# Editing a nanobody against a Zobellia STAS domain protein

The target is a STAS domain-containing protein from Zobellia.

Target sequence: MPLQITEARGIFCVHGTLNSKSANILIRHIGGYLGSDRRVVINLERLKSIDVNGASALRQLYDYAVKKNRQITILGKANENVLSSFRKINSTYILGGN

Starting nanobody, numbered sequentially along the chain: EVQLVESGGGVVQPGGSLRLSCAASGFTLSRYYMYWYRQAAGIERELIARINPGGSTKYVDSVKGRFTISRDNSENTMYLQMNSLRAEDTGLYYCAKFELSKGFTITEIWGQGTLVTVSS

Predicted complex (target, then binder):
Amino acid sequence: MPLQITEARGIFCVHGTLNSKSANILIRHIGGYLGSDRRVVINLERLKSIDVNGASALRQLYDYAVKKNRQITILGKANENVLSSFRKINSTYILGGN
Amino acid sequence: EVQLVESGGGVVQPGGSLRLSCAASGFTLSRYYMYWYRQAAGIERELIARINPGGSTKYVDSVKGRFTISRDNSENTMYLQMNSLRAEDTGLYYCAKFELSKGFTITEIWGQGTLVTVSS
Repeated sequence: MPLQITEARGIFCVHGTLNSKSANILIRHIGGYLGSDRRVVINLERLKSIDVNGASALRQLYDYAVKKNRQITILGKANENVLSSFRKINSTYILGGN
Repeated sequence: EVQLVESGGGVVQPGGSLRLSCAASGFTLSRYYMYWYRQAAGIERELIARINPGGSTKYVDSVKGRFTISRDNSENTMYLQMNSLRAEDTGLYYCAKFELSKGFTITEIWGQGTLVTVSS
């Protein structure tokens, strides 16, 4: 299932599969919004599949946003596939409302 | 080598028009979300428009209806047509793209900018 991203009012809903192959699509799509002082919300609750490489890419996006002093929120705690993958890289702190 | 080069900036009177170019080398422009930003003196850089690989565009409200983003894939170049220019549009205009490099590092690719001055 290919990666699909929909956007409404600064909220990016991510569907399909997030892995090493599809992670660059996420960055190409969302990176520019973090290039300004906009708030970005990434909602992974409907993501079908994510592996440790996909989670690592999101960690890099989170770190990038922090370095740029940008507001980023990554939601996915209710999606067990998401929670499990972030647990494997000791990065569950990224998930949630702040 | 991956590069973006903006051109087409200049001095115009209010109500005038300019067309900016963003020439890309070292990558295929149409495979990326491409972004236009502007920066007025003393203000943080502002995202104003973007175009996705499918050609879909979005604009911030302050330029909507006045600015049009387009691209020519055969010339690997993106354009920003700016009509009905106002003093508030004065600033440096940049194009940019973003990618995830090997090692999962996010890379920003920016041009050097082209200056647009709207003054009477």

Nothing here is measured in an assay: all structures and effects on binding are a model's predictions.

## Round 1: R31S and F104G

In the starting binder, the first reference, R31 in CDR1 hydrogen-bonds through its backbone to target R28, and F104 in CDR3 rests against target N53, A57 and Q60. What do R31S and F104G do together?

Predicted binding is improved, and this variant becomes the reference. S31 keeps the backbone bond, while G104 only grazes target Q60. Removing a positive charge near target R28 may help, but neither edit is tested alone.

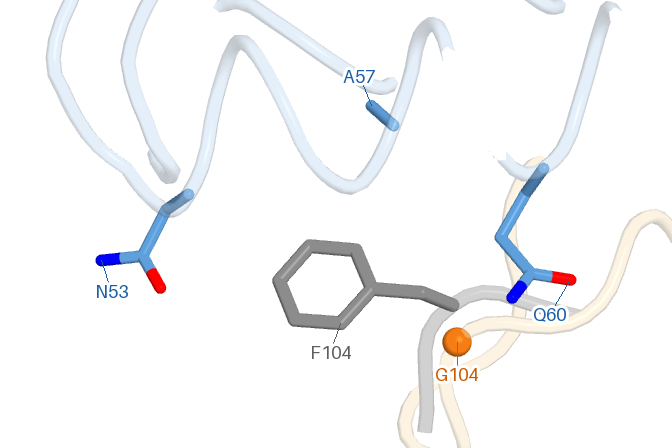
F104G beside target N53, A57 and Q60, with the old side chain gray, the new one orange and target residues blue. The close-ups each come from a single predicted structure, whose polar contacts are dashed; the text goes by what most predictions agree on, which may be fewer bonds.

## Round 2: L100V

L100 in CDR3 lies against target N24 and I27, and its backbone hydrogen-bonds to N24. How does L100V fare?

Predicted affinity decreases sharply, so the reference stays. The model cannot place the variant reliably. Valine is also hydrophobic, but it is shorter and branches closer to the backbone, so it may not reach the target helix as leucine does.

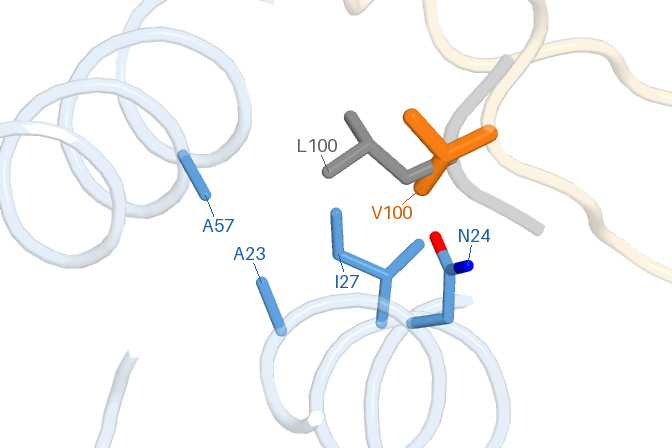
L100V with target A23, N24, I27 and A57.

## Round 3: Y33M, F98L and I106T

Binder Y33 in CDR1 contacts target R28 and hydrogen-bonds to H29. In CDR3, F98 covers target G31 and G32, and I106 sits among target I27, Q60, L61 and Y64. What follows from Y33M, F98L and I106T?

The variant is a far poorer predicted binder and is dropped. No dependable pose emerges. Losing two rings and making a hydrophobic contact polar could each hurt, though their shares are unknown.

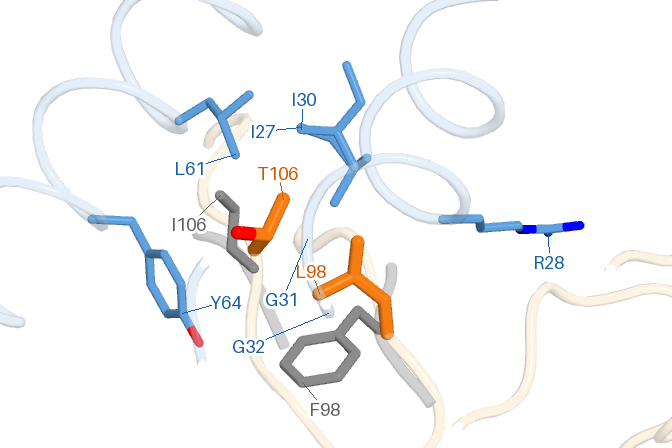
F98L and I106T overlaid on the reference pose, near target I27, G31, G32, L61 and Y64.

## Round 4: E99D

E99 in CDR3 forms a salt bridge with target R28. What happens when E99D shortens it by one carbon?

The modelled interface improves, and the edit is carried forward. D99 retains the salt bridge and also nestles against target R28. The shorter acid probably holds its charge at a more suitable distance.

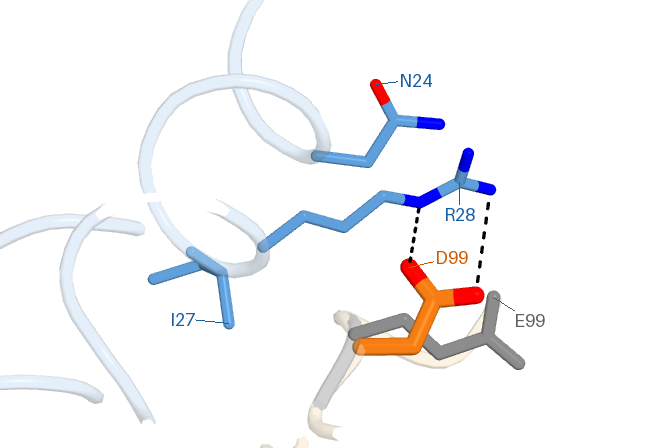
E99D with target N24, I27 and R28.

## Round 5: L100Y

Binder L100 now touches target A23, N24 and I27. What is the effect of L100Y?

Predicted binding is greatly reduced, and leucine stays. Y100 meets target N24 and I27 but not A23. Binder Y32 loses its contacts with target R28, and binder Y33 its hydrogen bond to target H29, while framework E44 and R45 gain contacts with target D37. The large ring may tilt the binder, loosening CDR1.

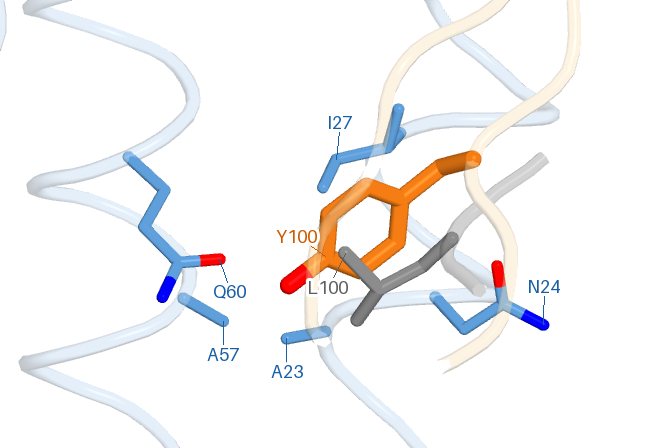
L100Y beside target A23, N24, I27, A57 and Q60.

## Round 6: F98D

The ring of binder F98 lies over target G31 and G32. How does the complex respond to F98D?

The edit is predicted to destabilize it severely and is not kept. The binder's position becomes uncertain. Glycines leave a flat patch of helix that a ring can cover, whereas aspartate probably leaves a gap and buries a charge.

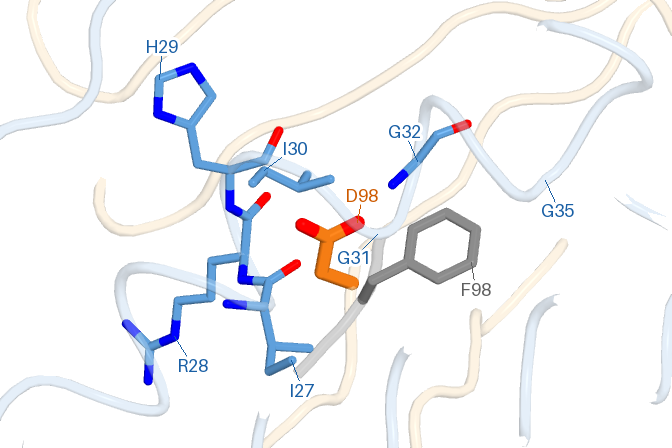
F98D overlaid on the reference pose, near target I27, G31, G32 and G35.

## Round 7: D99W

Binder D99 leans on target R28 and pairs with its charge. What does D99W change?

Predicted affinity decreases steeply, so D99 remains. W99 only brushes target I27 and R28, and binder Y32 loses its hydrogen bond to R28. Bulk appears to be no substitute for the salt bridge.

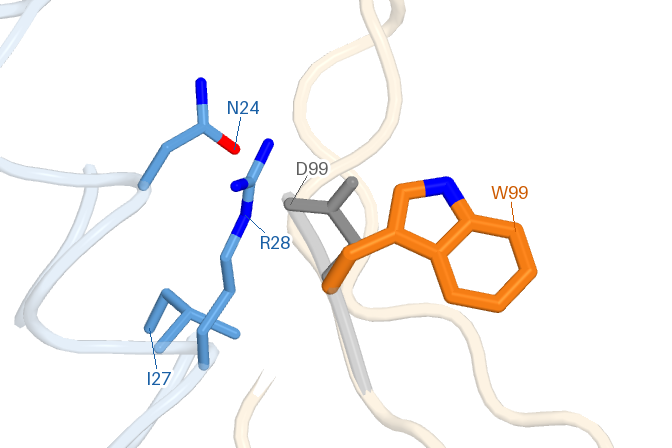
D99W with target N24, I27 and R28.

## Round 8: Y35F, R50M and K58G

Y35 in CDR1 hydrogen-bonds to the backbone of target R28 and H29 and contacts target G32 and Y33. In CDR2, R50 hydrogen-bonds to target Y33, and K58 forms a salt bridge with target E7. What comes of Y35F, R50M and K58G?

The modelled interface deteriorates badly, and the reference holds. The model finds no convincing arrangement. Each edit removes a polar group that bonded to the target, so any could contribute.

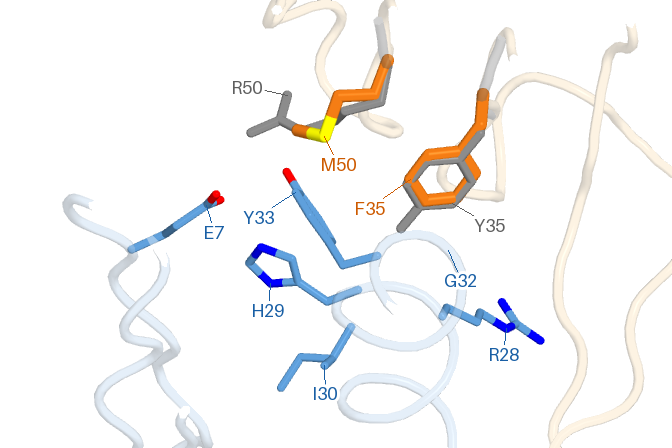
Y35F and R50M overlaid on the reference pose, near target E7, R28, H29 and Y33.

## Round 9: F98E

Binder F98 still covers target G31 and G32. What does the longer acid introduced by F98E do?

It too gives a much poorer predicted binder and is discarded. Again no pose is reliable. Extra reach does not help, which suggests that this patch prefers an uncharged, flat partner.

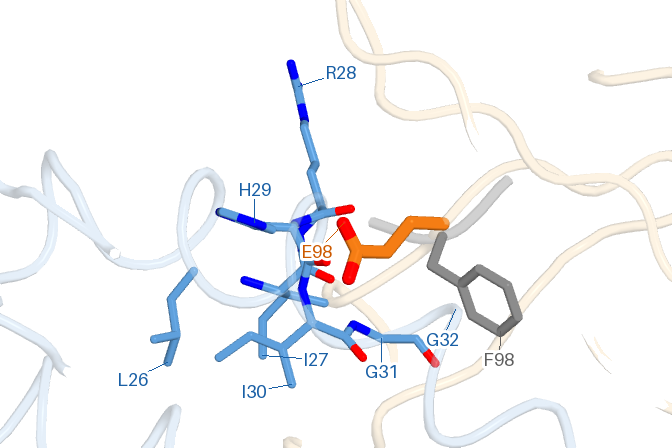
F98E overlaid on the reference pose, near target I27, R28, G31 and G32.

## Round 10: R50N and E108K

Binder R50 hydrogen-bonds to target Y33. E108 in CDR3 touches and hydrogen-bonds to target Y64 and forms a salt bridge with target K68. How do R50N and E108K fare?

Predicted binding is strongly reduced, and neither edit is kept. The model cannot settle on a placement. Lysine may repel target K68 and asparagine may fall short of target Y33, but the effects cannot be separated.

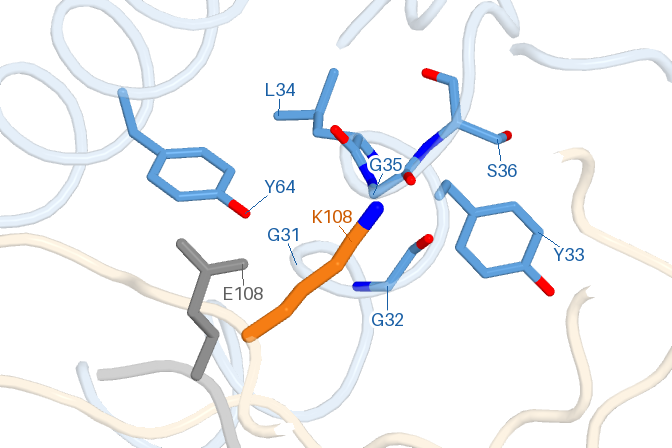
E108K overlaid on the reference pose, near target G31, G35 and Y64.

## Round 11: Y35V, K58M and L100T

Binder Y35 bonds to the target backbone at R28 and H29, K58 pairs with target E7, and L100 meets target A23, N24 and I27. What results from Y35V, K58M and L100T?

The set is predicted to destabilize the complex greatly, leaving the reference in place. No trustworthy pose remains. A hydroxyl, a charge and hydrophobic surface all disappear, plausibly weakening several anchors at once.

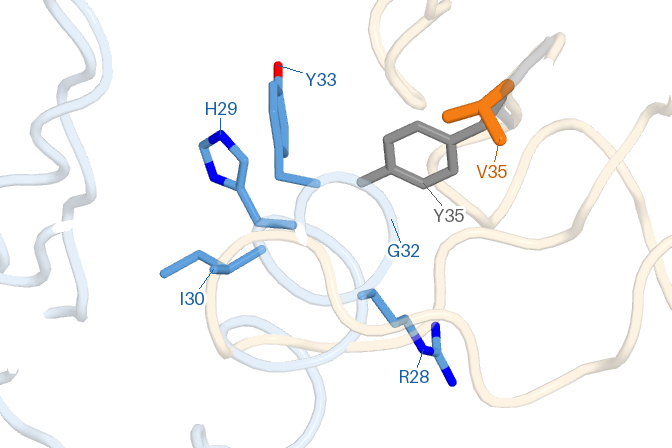
Y35V overlaid on the reference pose, near target R28, H29, G32 and Y33.

## Round 12: D99Q

Binder D99 holds a salt bridge to target R28. What happens with the polar but neutral D99Q?

Predicted affinity decreases markedly, and aspartate is retained. The variant has no well-defined pose. Together with D99W, this suggests that the negative charge matters and that hydrogen-bonding ability alone is insufficient.

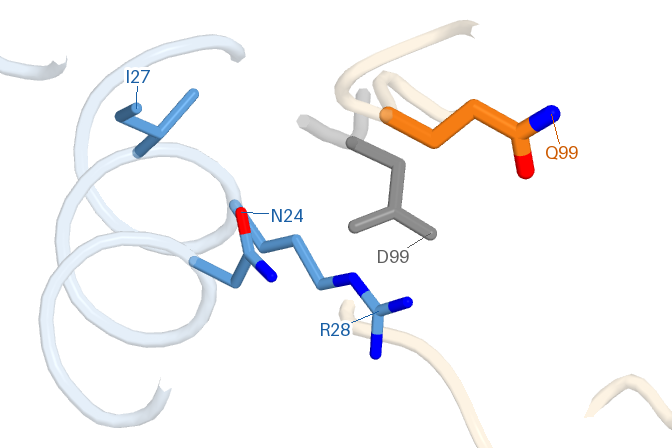
D99Q beside target N24, I27 and R28.

## Round 13: Y33V, T107S and E108D

Binder Y33 contacts target R28 and hydrogen-bonds to H29. In CDR3, T107 has no lasting target contact, while E108 engages target Y64 and K68. What do Y33V, T107S and E108D do?

They make a better predicted binder, which becomes the reference. V33 touches target R28 and H29 without the hydrogen bond, S107 still lacks a steady partner, and D108 keeps target Y64 but loses K68.

Elsewhere, binder F98 gains contact with target Y64 and binder E44 with target D37, although binder Y32 loses its hydrogen bond to target R28 and binder R45 nears the like charge of target R70. Smaller side chains may let the binder settle more snugly, but no single edit can take the credit.

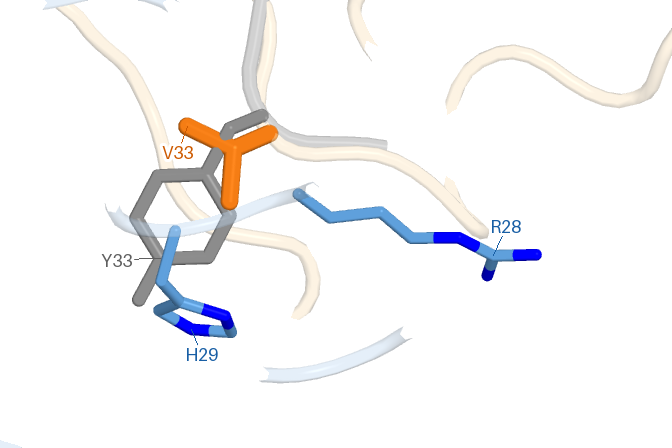
Y33V with target R28 and H29.

## Round 14: R50E

Binder R50 hydrogen-bonds to target Y33. What does reversing its charge with R50E do?

The modelled interface deteriorates substantially, so arginine stays. E50 makes no lasting target contact. Binder V33, Y35 and E44 lose packing against target H29, Y33 and D37 respectively, though binder D108 gains a salt bridge to target K68. The lost bond, perhaps with repulsion from target E7, seems to unsettle the wider interface.

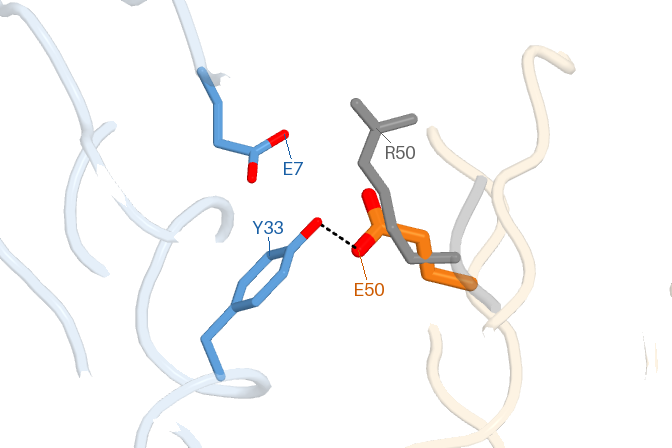
R50E beside target E7 and Y33.

## Round 15: P53Q, D99P and D108R

P53 in CDR2 skims target H29, binder D99 pairs with target R28, and binder D108 bonds to target Y64. How do P53Q, D99P and D108R turn out?

Predicted binding is heavily reduced, and all three are dropped. The binder finds no reliable position. Losing the acid at 99 is a plausible cause given earlier rounds, but the other edits may contribute.

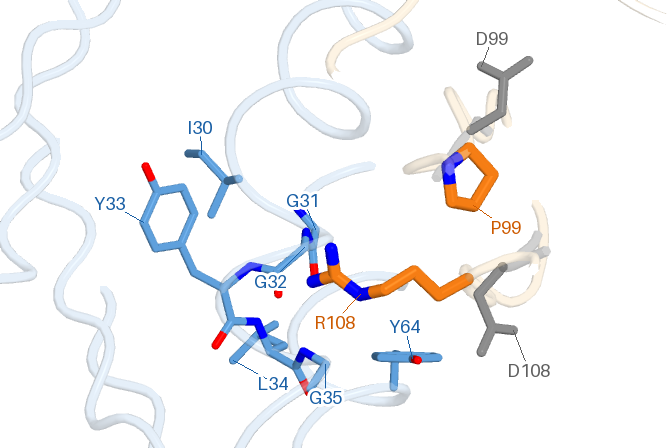
D99P and D108R overlaid on the reference pose, near target G31, G32, G35 and Y64.

## Round 16: K58H, G104Q and T105N

Binder K58 now hydrogen-bonds to the backbone of target E7, while G104 and T105 in CDR3 lightly touch target Q60. What is the effect of K58H, G104Q and T105N?

This is a far poorer predicted binder, so the reference stands. Its pose is uncertain, and the modest old contacts do not explain so large a change. Lysine's reach or glycine's flexibility might matter.

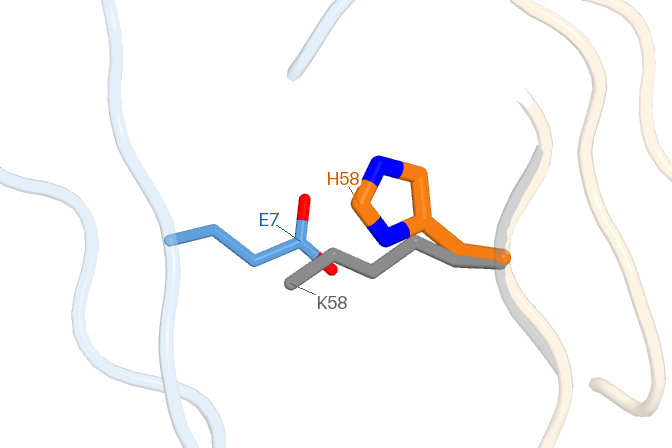
K58H overlaid on the reference pose, beside target E7.

## Round 17: Y32S, D99E and I106V

Y32 in CDR1 and D99 in CDR3 both engage target R28, and binder I106 fits among target I27, Q60, L61 and Y64. What follows from Y32S, D99E and I106V?

Predicted affinity decreases greatly, and the edits are set aside. No clear pose emerges. Round 4 already favors aspartate over glutamate at 99, and trimming the other two side chains probably costs packing as well.

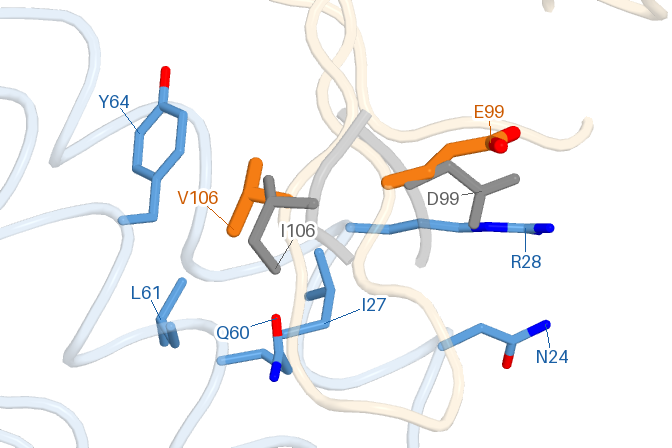
I106V and D99E overlaid on the reference pose, near target I27, R28, L61 and Y64.

## Round 18: Y32W and K58E

Binder Y32 rests on target R28, and binder K58 bonds to the backbone of target E7. What do Y32W and K58E do?

Predicted binding is reduced, and neither is adopted. W32 still contacts target R28, but E58 sits near the like charge of target E7. Binder S31 loses its backbone bond to target R28, while binder R50 gains contacts with target H29 and Y33. Repulsion is a likely cause, although the tryptophan could share responsibility.

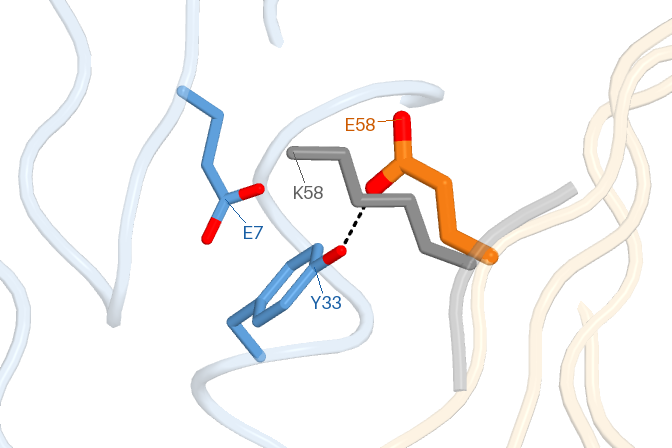
K58E with target E7 and Y33.

## The final design

The best design is the round 13 variant, a far better predicted binder than the start, with a confidently modelled interface. It carries R31S, Y33V, E99D, F104G, T107S and E108D.

Final sequence: EVQLVESGGGVVQPGGSLRLSCAASGFTLSSYVMYWYRQAAGIERELIARINPGGSTKYVDSVKGRFTISRDNSENTMYLQMNSLRAEDTGLYYCAKFDLSKGGTISDIWGQGTLVTVSS

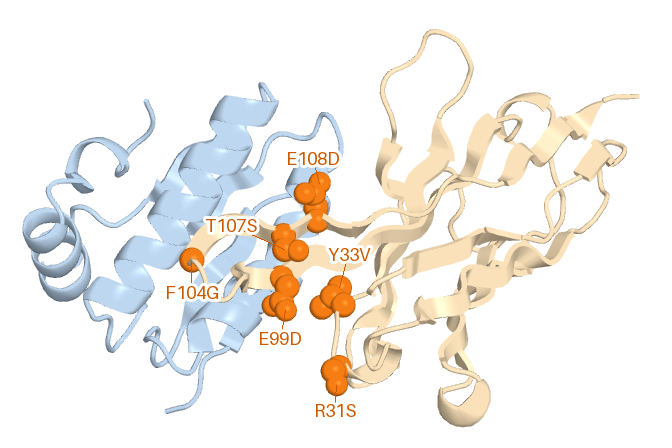
The whole final complex, with the target pale blue, the binder pale orange and side chains that differ from the start as orange spheres.

## What does this target want from a binder?

The predictions favor a binder that covers the target helix from A23 to G35 and reaches the neighboring Y64. Single edits give the clearest preferences: phenylalanine at binder position 98 over target G31 and G32, a short acid at 99 for target R28, leucine at 100 against target A23, N24 and I27, and arginine at 50 for target Y33.

Combined edits give less certain support for tyrosine at binder position 35 to bond with the helix backbone, lysine at 58 near target E7, isoleucine at 106 among target I27, L61 and Y64, and an acid at 108 beside target Y64. Framework Y37, E44, R45, L47 and W110 also contact the target but are untested. Small residues are accommodated at binder positions 31, 33 and 104.

The predictions disfavor acids at 50 or 98, loss of the charge at 99, and either a shorter side chain or a bulky ring at 100. An acid at 58 or a positive charge at 108 also looks unfavorable, though each appears only alongside other edits.